# Mutating a nanobody against a DUF5666 protein

The target is a DUF5666 domain-containing protein from Hyalangium: MGTLGLVSMPALAQEPPAEVRSLREVSGPITAVNLRGGTVTVELEQANERVELRVDGDTTIFLPGRTGHLADLKAGQRVRAAYEPRERIWVAQWIELLEP

The starting nanobody, numbered sequentially along the chain: QVQLVESGGGLVQAGGSLRLSCAASGFTGSIAPAYWYRQAPGKEREWVAAINFNGDPTRYADSVKGRFTISRDNAKNTVYLQMNSLKPEDTAVYYCNVHLRVGVDLIESYWGQGTQVTVSA

A model of the two together, with the target as the first chain:
Amino acid sequence: MGTLGLVSMPALAQEPPAEVRSLREVSGPITAVNLRGGTVTVELEQANERVELRVDGDTTIFLPGRTGHLADLKAGQRVRAAYEPRERIWVAQWIELLEP
Amino acid sequence: QVQLVESGGGLVQAGGSLRLSCAASGFTGSIAPAYWYRQAPGKEREWVAAINFNGDPTRYADSVKGRFTISRDNAKNTVYLQMNSLKPEDTAVYYCNVHLRVGVDLIESYWGQGTQVTVSA
Repeated sequence: MGTLGLVSMPALAQEPPAEVRSLREVSGPITAVNLRGGTVTVELEQANERVELRVDGDTTIFLPGRTGHLADLKAGQRVRAAYEPRERIWVAQWIELLEP
Repeated sequence: QVQLVESGGGLVQAGGSLRLSCAASGFTGSIAPAYWYRQAPGKEREWVAAINFNGDPTRYADSVKGRFTISRDNAKNTVYLQMNSLKPEDTAVYYCNVHLRVGVDLIESYWGQGTQVTVSA
């Protein structure tokens, strides 16, 4: 019975794990930018599919040498982006412009 | 197991400086963008700074722009927040948030446990 105390070392005595959220990453050319609607559409090359991402004030847009806004993105530019897959609204957490 | 360890917090007088560190370990992927957030008592957690994968570009909340600098050392898997000209309003628990690319189309966002920064008048 000497090991029962060791078995009862509960999760309460352990440090809590780091909080984790799963995001999806997409990359490809932009096919559309909707400034009024706050969205950018990215084509998935191998799947011949498109993903529409919402861009809001919490979205970080990385450009060469600076951060930017949705208005700095144009159709034809290649990006990668991470988004949180929610029901039917996919909000970009960040978008990185690949090669100017 | 991924672990994030924030350090460098403490008590400092207004006008002083602190440097926070966030060291990431326990992973085999690559680090994507990293962030600092803070949460003052009774308030919601707010974004403070962001840094891109390769250390440039950066972005700051208006309240800290010009006073705080985010940086990273990818060889050490560590993200830093240099805080200068500290004000009592900067008092909060500071959290790092690191995004790790763990698969072809999968990113995991990890949060540290936080480090307390207290700025006295």

All structures and mutation effects here are computed predictions, not measurements.

## L106A

Would L106A make the nanobody worse at binding the target, or better?

Result: Neither, by prediction. The CDR3 leucine only grazes target S22 and L23, and alanine still brushes L23. The larger side chain seems to contribute little, and the starting design remains the baseline.

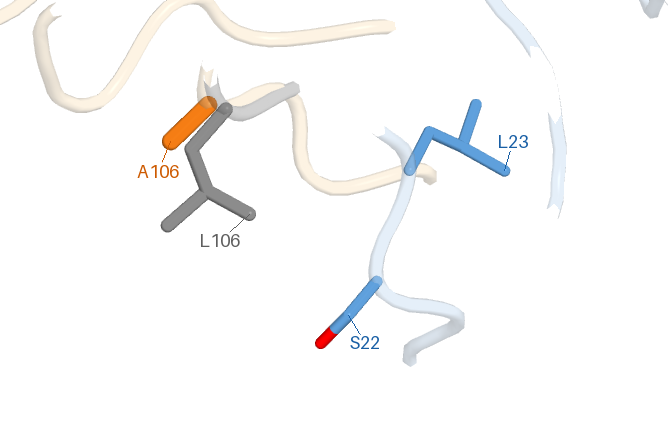
L106A beside target S22 and L23, with the old side chain gray, the new one orange and target residues blue. Throughout, dashed lines are the polar contacts of just the one model drawn; the discussion ignores those that don't recur across predictions.

## D56I and E108T

If the D56I/E108T mutant were built, would it beat the baseline?

Result: Probably not; it is predicted to fall short. In the baseline, CDR2's D56 skims target G65 and CDR3's E108 rests against target V20. The mutant cannot be placed reliably, so neither mutation can be singled out. Both are dropped.

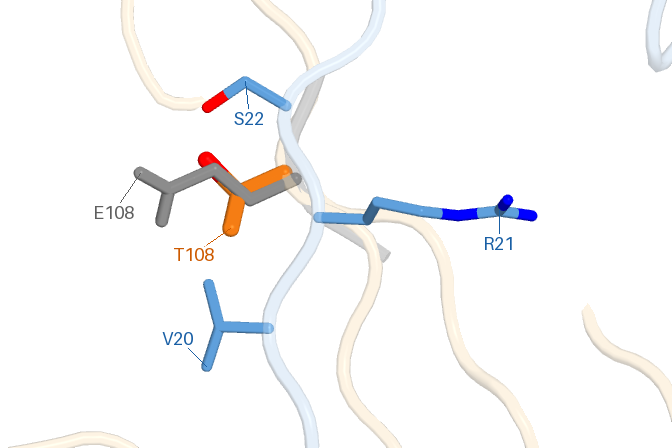
E108T with target V20, R21 and S22.

## D56T, D105L and S109E

What do D56T, D105L and S109E together do to binding?

Result: Predicted binding is about unaltered, though the mutant's position on the target is uncertain. In the baseline, D56 lies at the interface's edge, while CDR3's D105 and S109 make backbone hydrogen bonds with target E25 and R21. Such bonds can survive a side-chain swap, but whether they do here is unclear. The baseline stays.

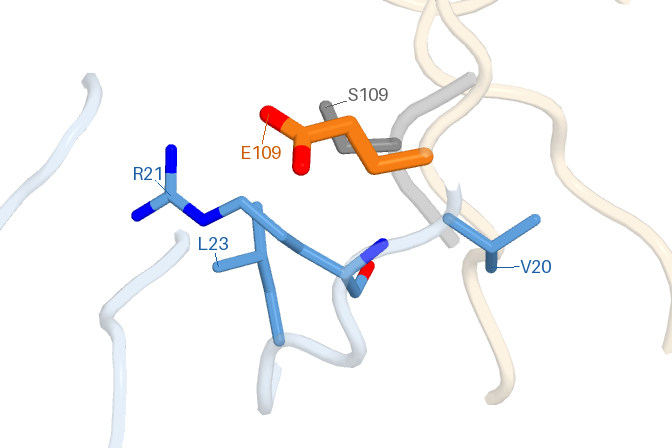
S109E laid onto the earlier pose, with target V20, R21 and L23.

## I51M and D105H

Is the I51M/D105H mutant likely to gain or lose affinity?

Result: Likely neither; predicted affinity holds. CDR2's residue 51 hardly reaches target F62 as either isoleucine or methionine. H105 keeps the backbone pairing with target E25 and adds a hydrogen bond to its backbone, while binder Y35 picks up target T60. The additions bring no clear benefit, and the mutations are not kept.

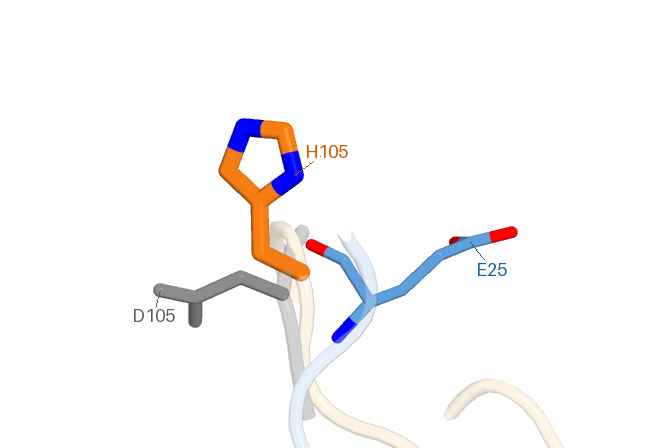
D105H beside target E25.

## E108Y

Is E108Y likely to make the nanobody stickier?

Result: Yes, it is predicted to be much stickier. The glutamate lay against target V20, whereas tyrosine covers both V20 and S22. A broad, uncharged ring plausibly suits valine's greasy surface better than a carboxylate does. Elsewhere, binder Y35 gains contact with target W94, and binder S109 with target L23. This mutant becomes the baseline.

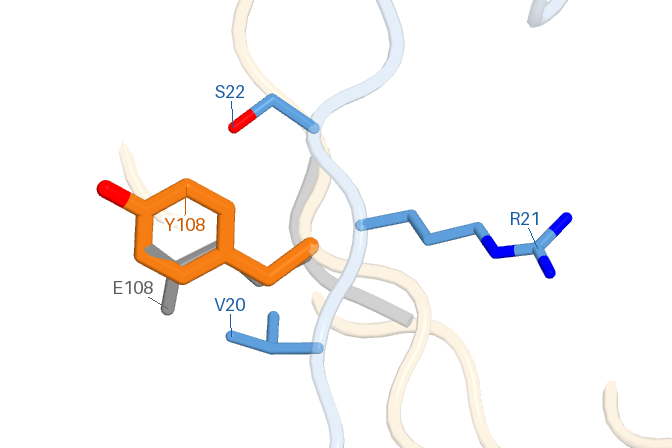
E108Y with target V20, R21 and S22.

## N54D

Does N54D cost anything in binding?

Result: Yes, a large loss is predicted. CDR2's N54 has no consistent contact with the target, and the mutant finds no dependable binding position, so contacts don't explain this. The added negative charge may be unwelcome near an acidic part of the target, or may disturb the loop. N54 stays.

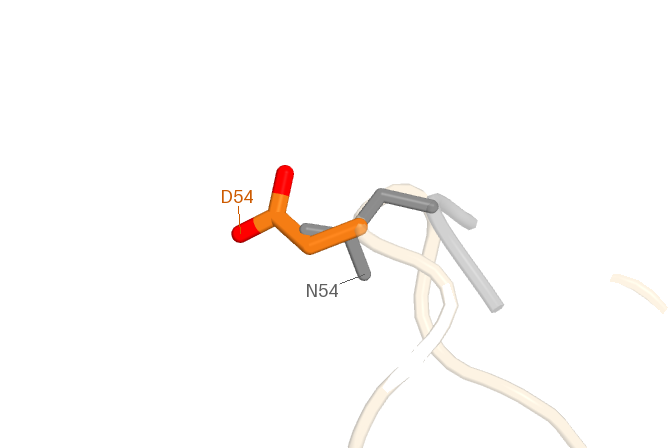
N54D, with no target residue close enough to draw.

## N52S

Would N52S make binding worse or better?

Result: Much worse, by prediction. CDR2's N52 leans on target F62 and hydrogen-bonds to target E96. Serine keeps the F62 contact but loses the bond, probably because it is too short, and binder Y35 comes away from target W94. The mutation is dropped.

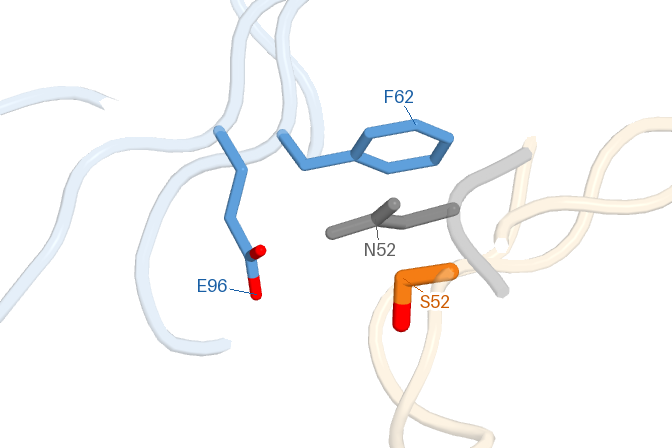
N52S with target F62 and E96.

## H99N, D105G and I107V

Would a mutant with H99N, D105G and I107V beat the baseline?

Result: Most likely, yes; predicted binding improves. In CDR3, N99 trades histidine's hydrogen bond to target W94 for close packing against it. G105 keeps the backbone pairing with target E25, which needs no side chain. V107 gives up target A82 but retains L23, E25 and W94, including the backbone bond to L23.

Binder A32 also reaches target W94, and binder Y35 engages target T60. Smaller side chains may let the loops settle closer, but no one mutation can take the credit. All three enter the baseline.

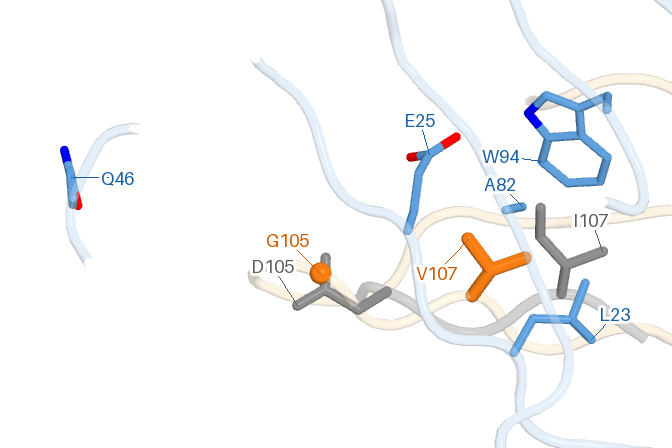
I107V and D105G with target L23, E25, Q46, A82 and W94.

## S109V

How does S109V affect binding?

Result: Unfavourably; predicted binding suffers badly. Like serine, valine pairs with the backbone of target R21 and touches R21 and L23, so local contacts don't explain the drop. The losses lie elsewhere, notably binder Y35's hold on target Q93 and W94. A branch so close to the backbone may alter how CDR3 sits. S109 stays.

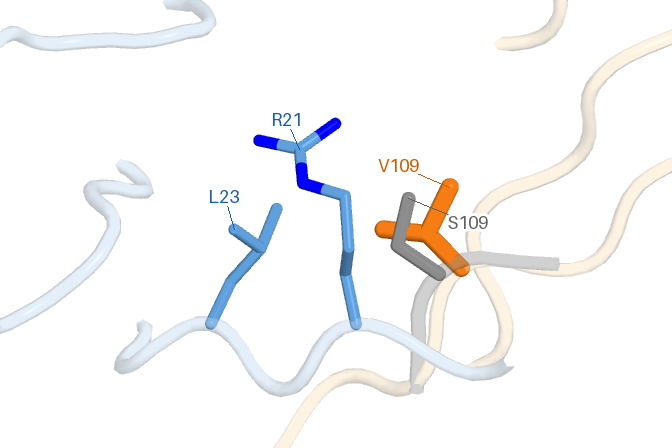
S109V with target R21 and L23.

## R101A

Is the R101A mutant likely to gain or lose affinity?

Result: It is predicted to lose a great deal. CDR3's R101 forms salt bridges with target E25 and E96, which apparently outweigh its closeness to the positive target R80. Alanine has neither the reach nor the charge for this, and the mutant's placement becomes unreliable. R101 stays.

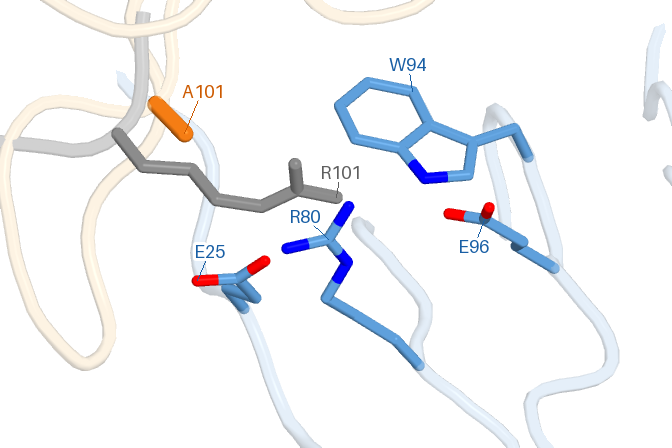
R101A with target E25, R80, W94 and E96.

## F53T

Is F53T likely to make the nanobody stickier?

Result: Yes, it is predicted to be stickier. CDR2's F53 only grazes target E96, and threonine makes no lasting contact. Binder R59 also loses a hydrogen bond to the backbone of target T59, so the contacts offer no clear explanation. Perhaps a bulky, greasy ring is a poor neighbour for glutamate. F53T joins the baseline.

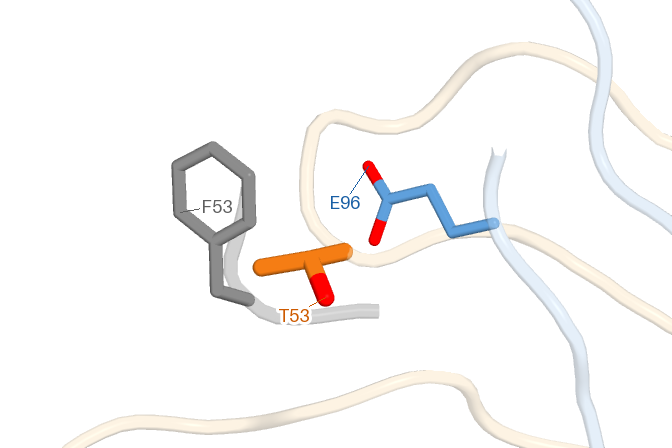
F53T near target E96.

## R101Q

Does R101Q cost anything in binding?

Result: Yes, predicted binding falls. Glutamine still lies against target E25, but a neutral hydrogen bond replaces the salt bridge. New contacts from binder P33, N52 and T53 to target E96 don't compensate. Together with R101A, this suggests that a long polar side chain helps and positive charge helps further. The baseline keeps arginine.

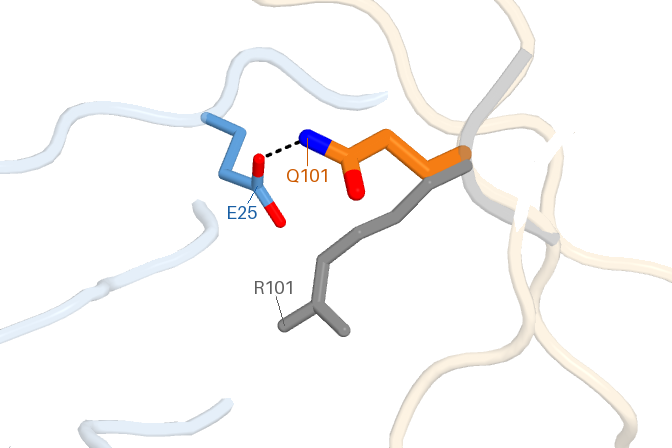
R101Q beside target E25, with the old binder laid onto the new pose.

## Y35I

Would Y35I make binding worse or better?

Result: Far worse, by prediction. CDR1's Y35 nestles against target T60 and Q93, hydrogen-bonding to T60 and to the Q93 backbone. Isoleucine, shorter and without a hydroxyl, scarcely reaches T60. The nanobody shifts, pulling its P57 off target F62 and R66 and its N99 off target W94. Tyrosine looks like an anchor, and it stays.

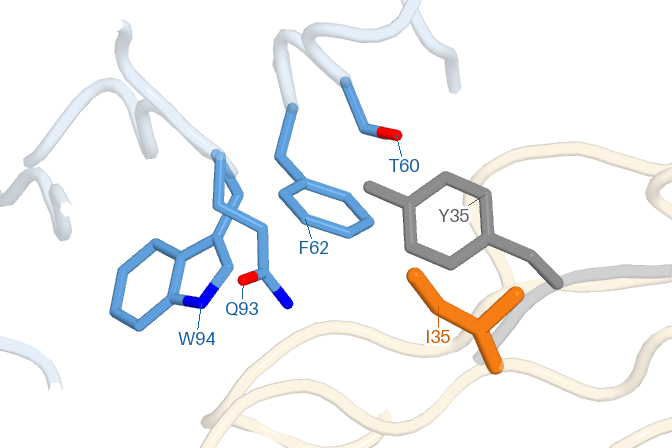
Y35I with target T60, F62, Q93 and W94.

## N99F

If N99F were built, would it beat the baseline?

Result: Probably not; weaker binding is predicted. Asparagine rests on target W94, while phenylalanine spreads onto L23 and Q93 too. However, binder V107 and S109 stop packing against target L23, and binder N97 loses its hydrogen bond to target Q93. The ring seems to crowd out its own neighbours, so N99 stays.

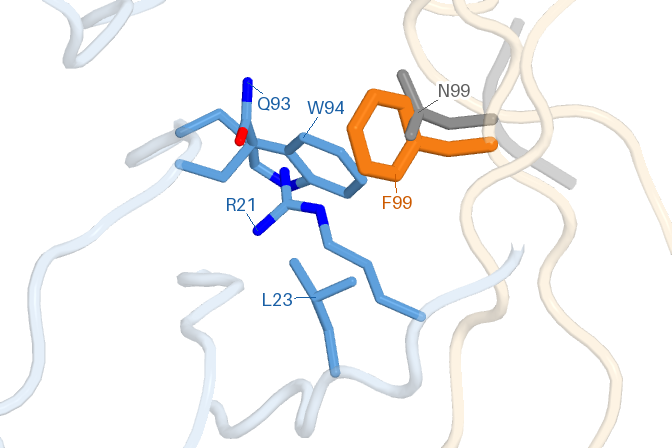
N99F with target R21, L23, Q93 and W94.

## P33F

What does P33F do to binding?

Result: The predicted effect is strongly unfavourable. CDR1's P33 sits against target F62 and W94, and proline's compact ring is a good partner for aromatic faces. With phenylalanine, no trustworthy arrangement emerges. Extra bulk or a less rigid loop could be responsible, and the mutation is dropped.

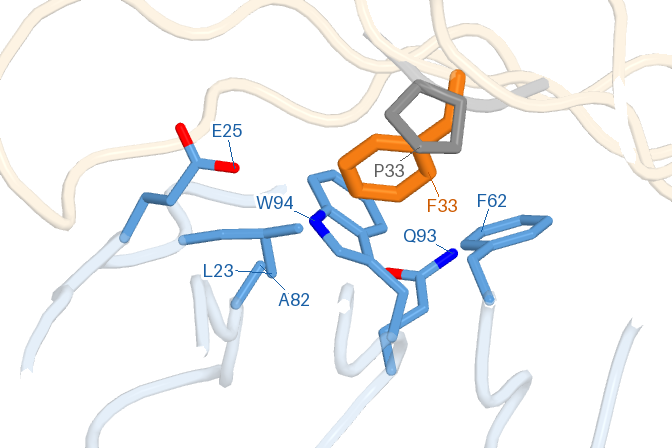
P33F laid onto the earlier pose, with target L23, E25, F62, A82, Q93 and W94.

## P33V

Is the P33V mutant likely to gain or lose affinity?

Result: A large loss is predicted. Valine keeps proline's contacts with target F62 and W94 and adds E96, but the nanobody shifts. Its P57 leaves target F62 and R66, and its N97 loses the bond to target Q93. Since valine is close to proline in size, the ring's shape and backbone constraint probably matter beyond bulk. P33 stays.

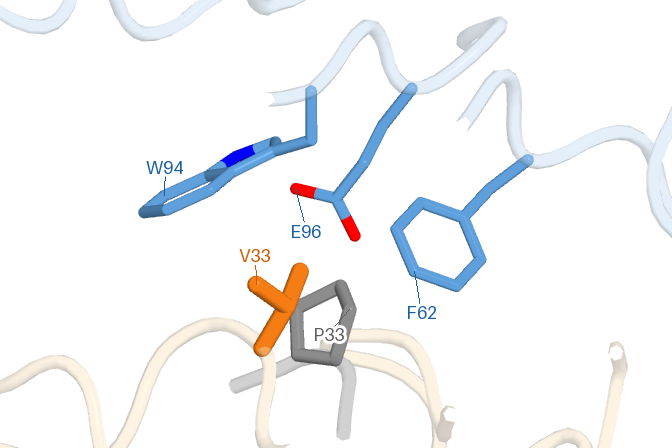
P33V with target F62, W94 and E96.

## P57A

Is P57A likely to make the nanobody stickier?

Result: No, predicted binding is about unchanged. CDR2's P57 touches target F62, R66 and T67, and alanine keeps F62 and R66. Binder P33 and T53 meanwhile gain contacts with target E96. This proline seems more replaceable than P33, but the baseline keeps it.

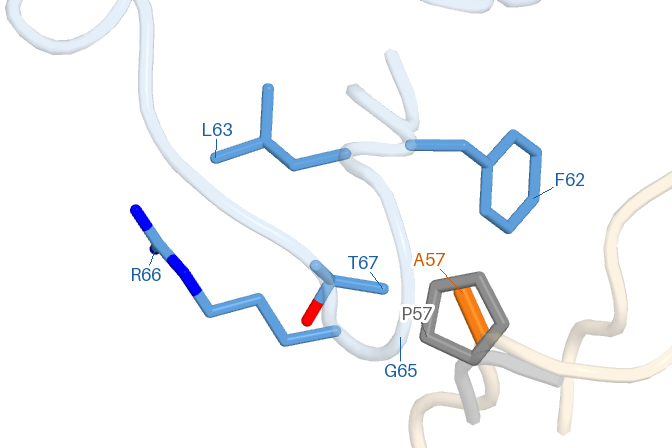
P57A with target F62, L63, G65, R66 and T67.

## V107N

Does V107N cost anything in binding?

Result: Yes, the predicted cost is heavy. V107 pairs with the backbone of target L23 and tucks against L23, E25 and W94. The mutant binds in a different orientation, with N107 beside target D58. A polar amide probably suits the leucine and tryptophan patch poorly, whereas isoleucine and valine both fit. V107 stays.

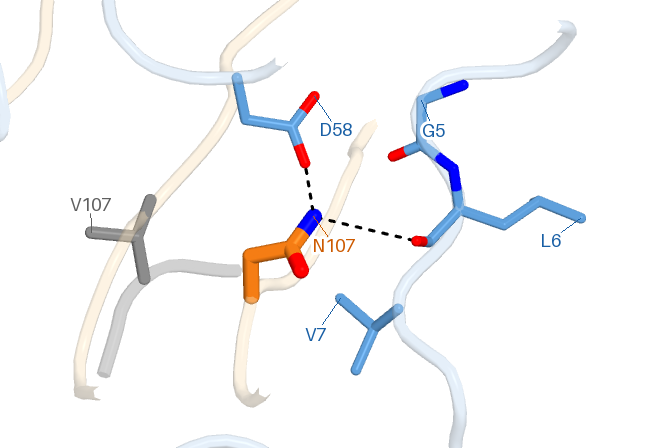
V107N with target G5, L6, V7 and D58, with the old binder laid onto the new pose.

## N52Y and Y108H

Would N52Y with Y108H make binding worse or better?

Result: Better, by prediction. Y52 keeps the target F62 contact and the hydrogen bond to E96 that serine lost, and also lies against E96. H108 stays on target V20 but lets go of S22.

In the framework, binder V2 and Q3 gain hydrogen bonds to the backbone of target A18 and E15, though binder R45 ends up near the like-charged target R21. Neither mutation is tested alone, so the gain belongs to the pair, and both are kept.

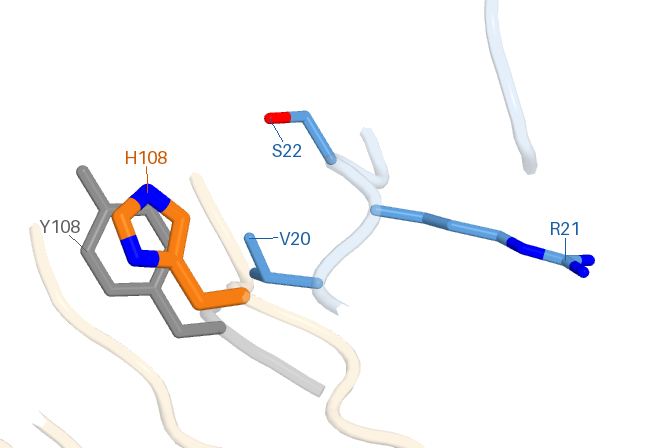
Y108H with target V20, R21 and S22.

## What this target wants

The best design carries N52Y, F53T, H99N, D105G, I107V and E108H. It has a confidently modelled interface and is predicted to bind far better than the start: QVQLVESGGGLVQAGGSLRLSCAASGFTGSIAPAYWYRQAPGKEREWVAAIYTNGDPTRYADSVKGRFTISRDNAKNTVYLQMNSLKPEDTAVYYCNVNLRVGVGLVHSYWGQGTQVTVSA

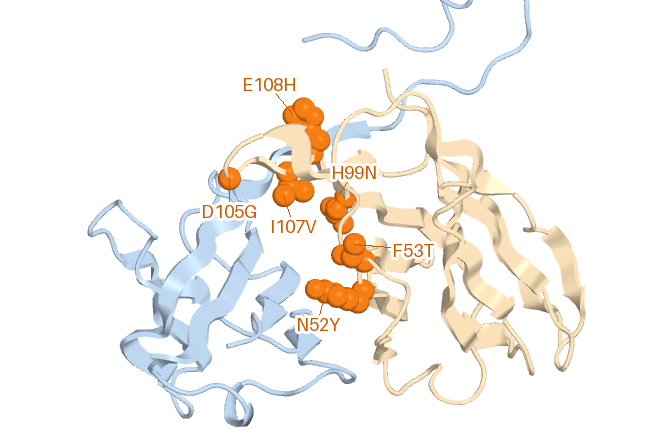
The final complex, with the target pale blue, the binder pale orange and side chains that differ from the start as orange spheres.

The predictions favor a CDR3 that runs along the target's E19 to E25 strand, pairing backbone to backbone through binder positions 105, 107, 109 and 111. Position 107 suits a branched hydrophobic side chain against target L23 and W94. Position 108 suits a ring over target V20, with tyrosine giving the clearest single gain. Arginine is favored at 101, facing target E25 and E96.

On the neighbouring surface, the predictions favor binder P33 against target F62 and W94, and binder Y35 bonded to target T60 and Q93. Position 52 appears to need a hydrogen-bond donor long enough to reach target E96. Threonine is preferred to phenylalanine at 53, while binder positions 57, 105 and 106 look more forgiving.

The predictions argue against replacing P33, Y35 or R101, and against serine at 52, aspartate at 54, phenylalanine at 99, asparagine at 107 or valine at 109. Extra contacts are no guarantee either: at 33 and 99, side chains that touch more of the target cost their neighbours contacts, and predicted binding falls.